Student: The target is a beta-barrel domain from an outer membrane protein. The site lies along its strands and neighbouring loops, and the binder is an 84-residue miniprotein.

Target sequence: MKKVILATLCLTVLSSAGASEKVGAYLFGVQYQRDTNATDALRFGLGLPFAGVFVGGGAVALSGDAAFLRHTAPATELVQPYYGGGLGLGTVFATSGGTTAGGVSLYPHVLGGANFNVTSQLSLFAEGSVGLDAWIGTGSAVTFGYGVRLGVNYTIR

Starting binder: SKKEALRTFNSFLKAVIAEMERFLETGESPSKRDGAPVYKDGKFYFRWGGKLYEIKDKSAVANYLRNLEIAKEFSRILDEIIAQ

Tutor: Every structure and binding outcome here is computed, not measured.

Student: What do valine in place of the binder's Phe9 and histidine in place of Met20 do to affinity?

Tutor: They sharply reduce predicted affinity, so the starting design remains the current lead. On the binder's first helix, Phe9 rests against target Phe116, Leu124 and Phe125, and Met20 against target Phe28 and Phe54. Smaller or more polar side chains probably suit these greasy patches poorly, but the variant cannot be placed reliably.

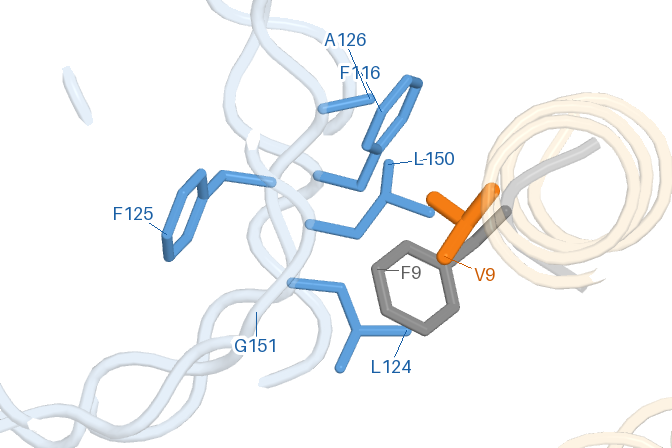
Valine in place of Phe9 near target Phe116 and Leu124, with the old side chain gray, the new orange and target residues blue. Only one of the repeated predictions is pictured each time, with dashes for its possible hydrogen bonds; the text follows the consensus of the predictions, so the two can differ.

Student: Consider alanine in place of Arg33 and serine in place of Ala36. Do they raise, lower or preserve binding?

Tutor: They preserve predicted binding, and neither is kept. Loop position 33 trades a salt bridge to target Asp133 for packing against target Thr143, while position 36 contributes little either way. The salt bridge seems dispensable.

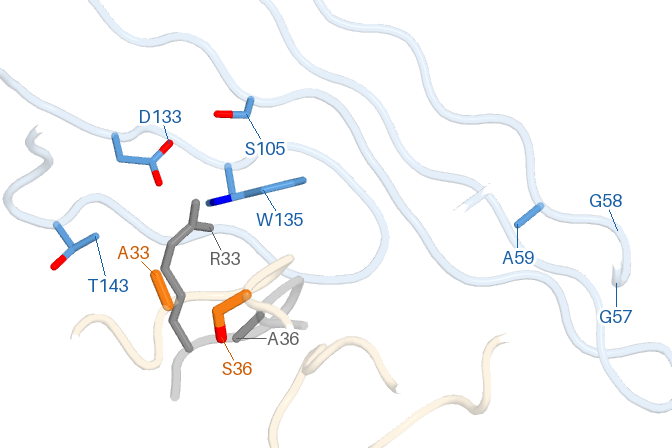
Alanine in place of Arg33 and serine in place of Ala36, near target Gly58, Asp133 and Thr143.

Student: In what direction, if any, would asparagine in place of Pro30, tryptophan in place of Phe46 and glutamine in place of Asn67 move binding?

Tutor: Far upward in the prediction, making this the current lead. Asn30 hydrogen-bonds to target Tyr146, which proline only grazed. On the binder's second strand, Phe46 touched target Val92 and Ala94, whereas the larger tryptophan spans target Val92, Ala101, Gly102 and Trp135. On the second helix, the longer Gln67 keeps target Phe28, hydrogen-bonds to its backbone and reaches target Leu48. Any of the three could contribute.

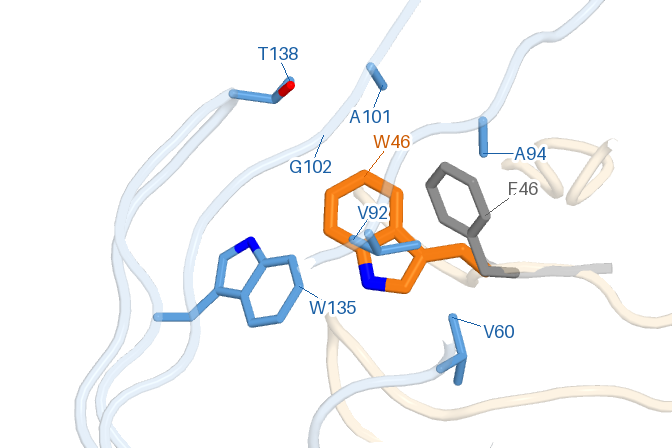
Tryptophan in place of Phe46, near target Val92, Ala101, Gly102 and Trp135.

Student: What do leucine in place of Phe12 and serine in place of Pro37 do to affinity?

Tutor: They raise predicted affinity, and both join the current lead. On the first strand, Pro37 leaned on target Phe50; serine meets target Ala51 and hydrogen-bonds to the backbone of target Gly52. Leu12 loosens contact with target Ala126 and Leu150. The new bond may explain the gain, though neither substitution is isolated.

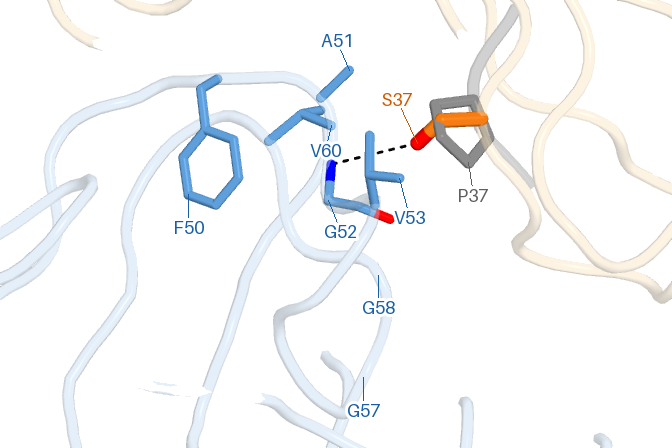
Serine in place of Pro37, near target Phe50, Ala51 and Gly52.

Student: Consider methionine in place of Glu54 and valine in place of Ser59. How does binding respond?

Tutor: It holds in the prediction, and the current lead stands. Position 54 bonds to target Thr95 backbone to backbone, which methionine also manages. Ser59 only brushed target Pro49, so valine has little to lose.

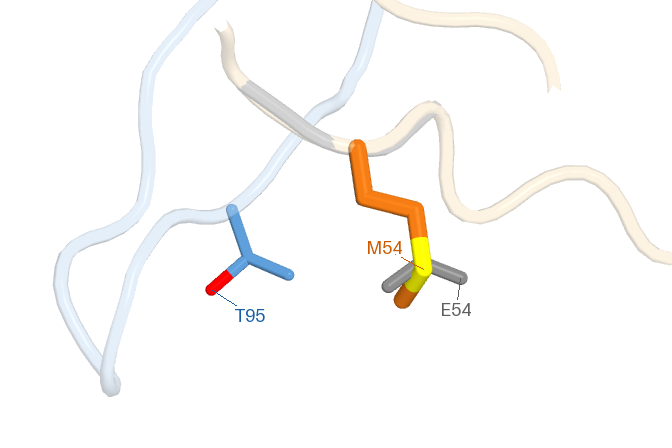
Methionine in place of Glu54, beside target Thr95.

Student: Which way, if any, would leucine in place of Trp46, asparagine in place of Asp57 and asparagine in place of Gln67 move binding?

Tutor: Steeply downward, as modelled. Leu46 misses target Ala101, Gly102 and Trp135, and Asn67 loses target Leu27, Leu48 and the bond to Phe28. Shorter reach probably outweighs Asn57's new bond to the backbone of target Ala61.

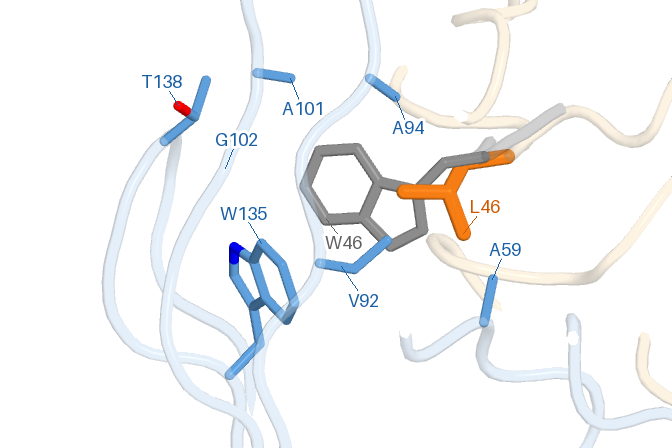
Leucine in place of Trp46, near target Val92, Ala94 and Trp135.

Student: What do methionine in place of Thr8, arginine in place of Leu12 and valine in place of Glu19 do to affinity?

Tutor: They leave predicted affinity about level and are not retained. Position 8 still meets target Phe116, while Arg12 and Val19 firm up light contacts with target Ala126 and Phe54, respectively. These helix positions appear tolerant.

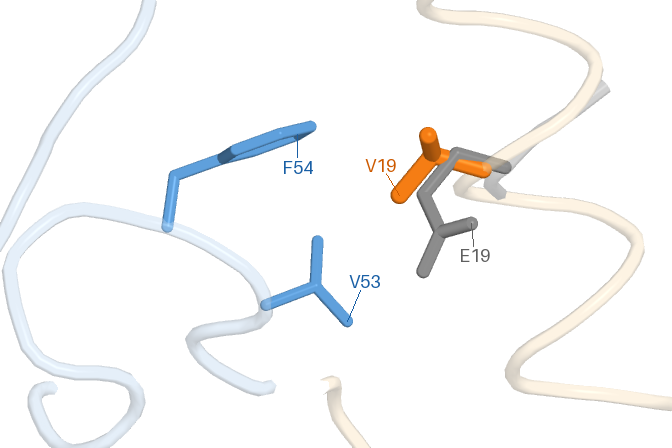
Valine in place of Glu19, near target Val53 and Phe54.

Student: Consider proline in place of Asn30 and phenylalanine in place of Trp46. Does binding rise, fall or hold?

Tutor: Predicted binding falls a long way. Proline cannot donate a hydrogen bond to target Tyr146, and phenylalanine retreats to target Val92 and Ala94. Binder Gln67 remains, so Asn30, Trp46 or both evidently matter.

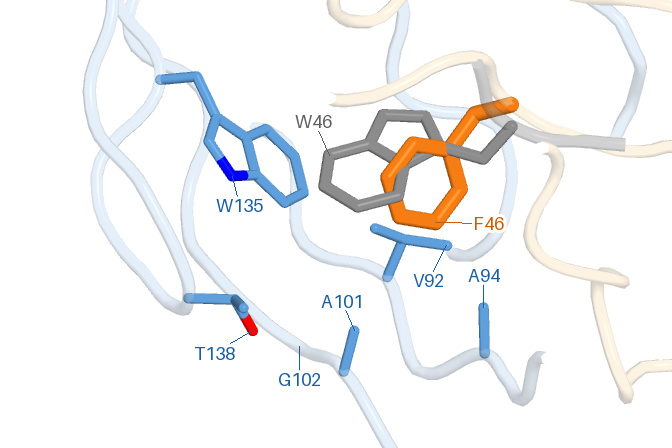
Phenylalanine in place of Trp46, near target Val92, Ala94 and Trp135.

Student: In what direction, if any, would isoleucine in place of Leu6 and aspartate in place of Glu19 move binding?

Tutor: Predicted binding stays put, as does the current lead. Ile6 settles against target Val118, while the shorter Asp19 gives up faint contacts with target Val53 and Phe54. Both positions seem peripheral.

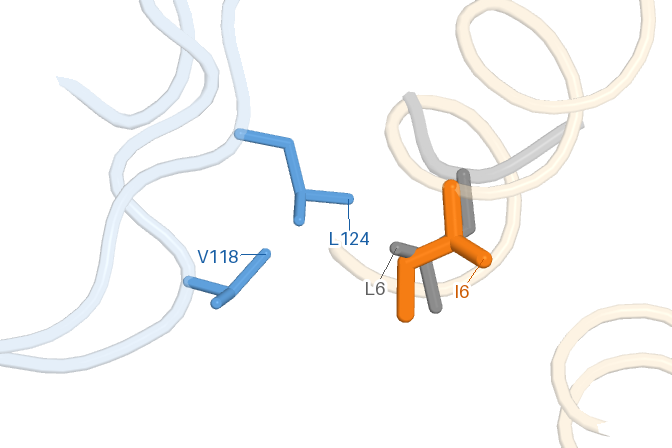
Isoleucine in place of Leu6, near target Val118 and Leu124.

Student: What do phenylalanine in place of Tyr53 and methionine in place of Ala60 do to affinity?

Tutor: Computed affinity hardly changes, so neither carries forward. Either ring on the third strand covers target Ala94, Thr95, Ser96 and Ala101, suggesting the hydroxyl is unnecessary. Met60 extends beyond target Phe50 to Pro49, Val60 and Ala61 without evident benefit.

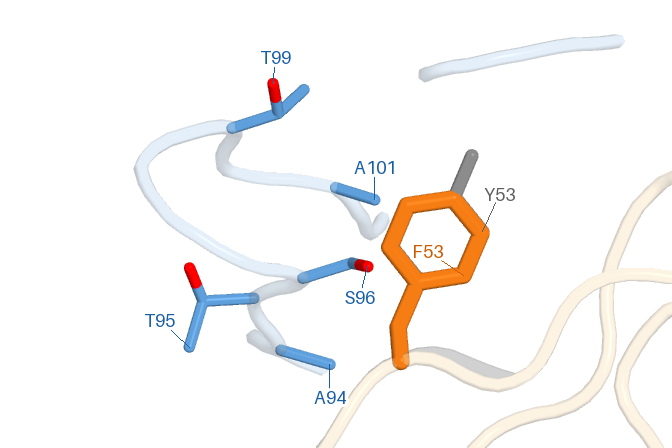
Phenylalanine in place of Tyr53, near target Ala94, Thr95, Ser96 and Ala101.

Student: Consider threonine in place of Ser37, phenylalanine in place of Trp46 and leucine in place of Lys56. Do they raise, lower or preserve binding?

Tutor: They lower predicted binding. Thr37 lacks the bond to target Gly52, Phe46 retains only target Trp135, and binder Asn30 loses its bond to target Tyr146. These losses are likelier causes than Leu56, which keeps lysine's contacts with target Phe93 through Thr95.

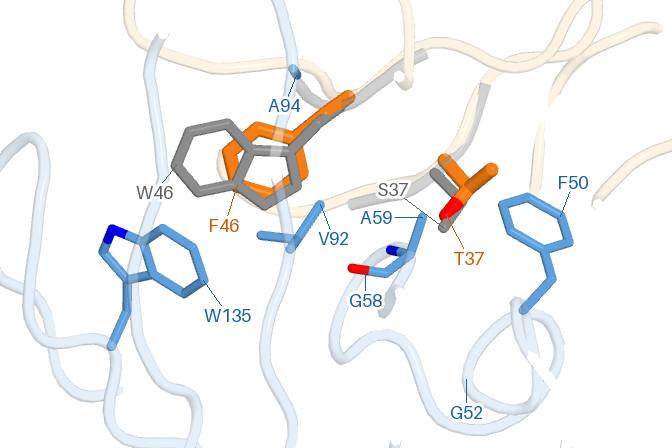
Phenylalanine in place of Trp46 and threonine in place of Ser37, near target Phe50, Gly52 and Trp135.

Student: Where would leucine in place of Phe9, arginine in place of Phe23 and glutamate in place of Gln67 take binding?

Tutor: Far downward in the prediction, with no trustworthy arrangement to inspect. Phe9 occupied the patch around target Phe116, Phe23 covered target Ala51 and Val53, and Gln67 lay against target Leu27, Phe28 and Leu48. Removing rings and bringing charges to nonpolar surfaces could both hurt.

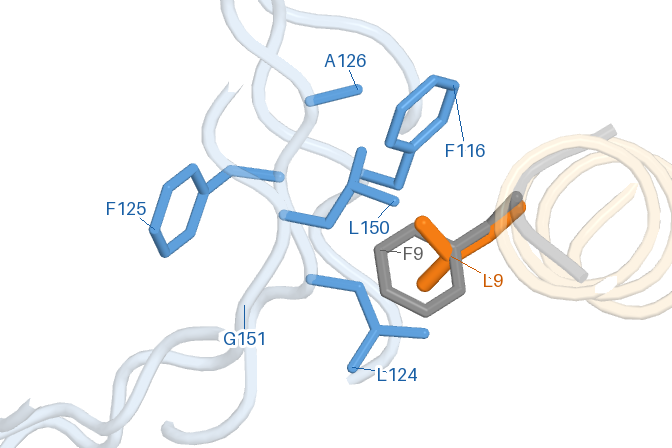
Leucine in place of Phe9, near target Phe116, Leu124, Phe125 and Leu150.

Student: What do phenylalanine in place of Trp46, phenylalanine in place of Trp48 and glutamate in place of Gln67 do to affinity?

Tutor: They greatly reduce expected affinity. Phe46 loses target Ala101, Gly102 and Trp135, and Phe48 exchanges target Ser140 for Thr138. Glu67 still bonds to target Phe28 but leaves target Leu27 and Leu48. Thinner packing is a plausible cause.

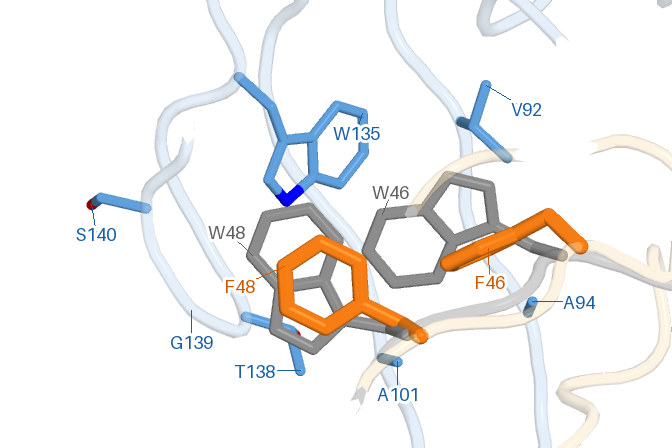
Phenylalanine in place of both Trp46 and Trp48, near target Val92, Trp135 and Gly139.

Student: Consider arginine in place of Met20, glutamine in place of Tyr53 and leucine in place of Ala60. What happens to binding?

Tutor: Modelled binding drops heavily. Arg20 adds a bond to the backbone of target Phe50 and Leu60 moves to target Pro49, but Gln53 only skims target Ala94. The binder shifts, and its Trp46 leaves target Gly102 and Trp135. Since phenylalanine is tolerated at 53, the missing ring is one suspect.

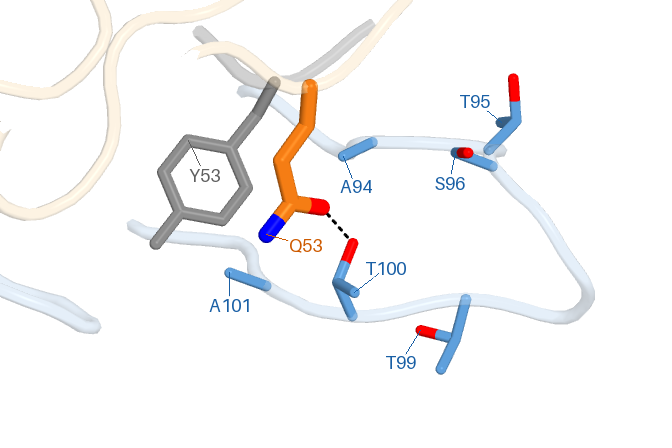
Glutamine in place of Tyr53, near target Ala94, Thr95 and Ser96.

Student: Which way, if any, would valine in place of Gly35, asparagine in place of Glu54 and leucine in place of Ala71 move binding?

Tutor: Sharply downward, by prediction. Gly35 sat near target Gly58 and Trp135, and Ala71 against target Leu27, so added bulk may clash. Position 54 bonded through its backbone and tolerates methionine. Without a dependable structure, the cause stays open.

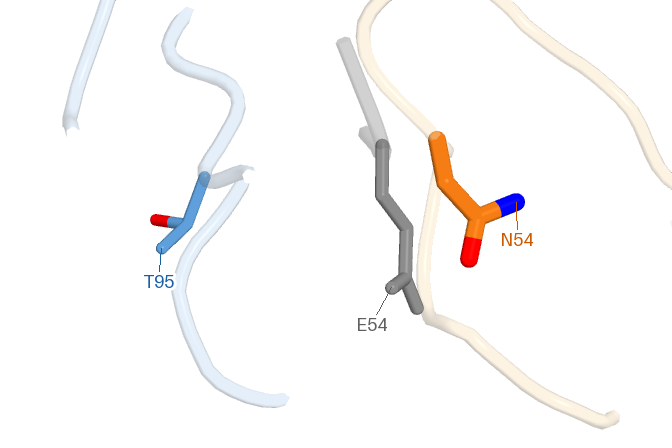
Asparagine in place of Glu54, beside target Thr95.

Student: What do isoleucine in place of Thr8 and phenylalanine in place of Trp48 do to affinity?

Tutor: They reduce predicted affinity severely. Ile8 keeps target Phe116, but Phe48 slips from target Trp135 and Ser140, touching Thr138 and Gly139. Position 8 also accepts methionine, so the smaller ring is the likelier cause.

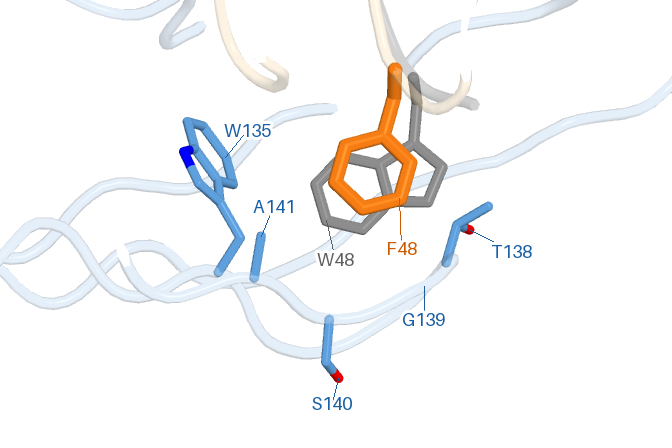
Phenylalanine in place of Trp48, near target Trp135, Gly139 and Ser140.

Student: Consider glycine in place of Ser1 and isoleucine in place of Phe44. Do they raise, lower or preserve binding?

Tutor: They preserve computed binding and are not adopted. Position 1 scarcely reaches target Leu78 either way. Ile44 keeps target Ala51 and loses target Phe50, apparently at little cost.

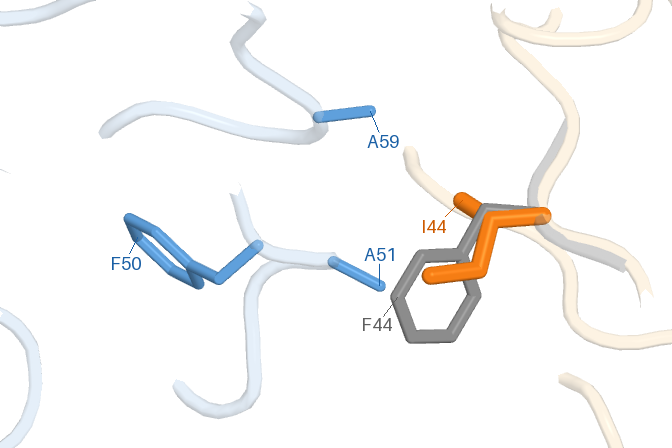
Isoleucine in place of Phe44, near target Phe50 and Ala51.

Student: Which design is best overall?

Tutor: The current lead, predicted to bind far better than the start. It carries the new Leu12, Asn30, Ser37, Trp46 and Gln67.

Final binder: SKKEALRTFNSLLKAVIAEMERFLETGESNSKRDGASVYKDGKFYWRWGGKLYEIKDKSAVANYLRQLEIAKEFSRILDEIIAQ

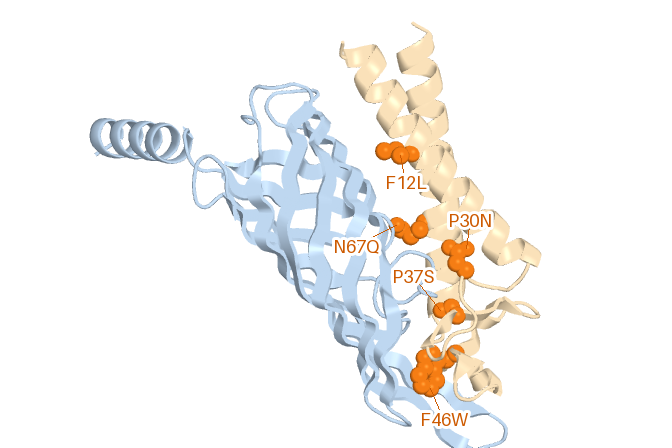
The whole final complex, with the target pale blue, the binder pale orange and side chains that differ from the start as orange spheres.

Student: What does this target want from a binder?

Tutor: The predictions favor broad aromatic side chains on its largely nonpolar surface: tryptophans at binder positions 46 and 48 against target Trp135, a ring at 53 over target Ala94 to Ser96, and phenylalanine at 9 by target Phe116. They also favor neutral hydrogen-bonding residues, with Asn30, Ser37 and Gln67 meeting target Tyr146 and the backbones of target Gly52 and Phe28. The binder's backbone at 54 and 56 pairs with a target strand and tolerates some side-chain change.

Because the substitutions come in groups, these preferences are inferences. The predictions argue against shrinking those rings, shortening Gln67, placing charge at 20, 23 or 67, and possibly adding bulk at 35 or 71.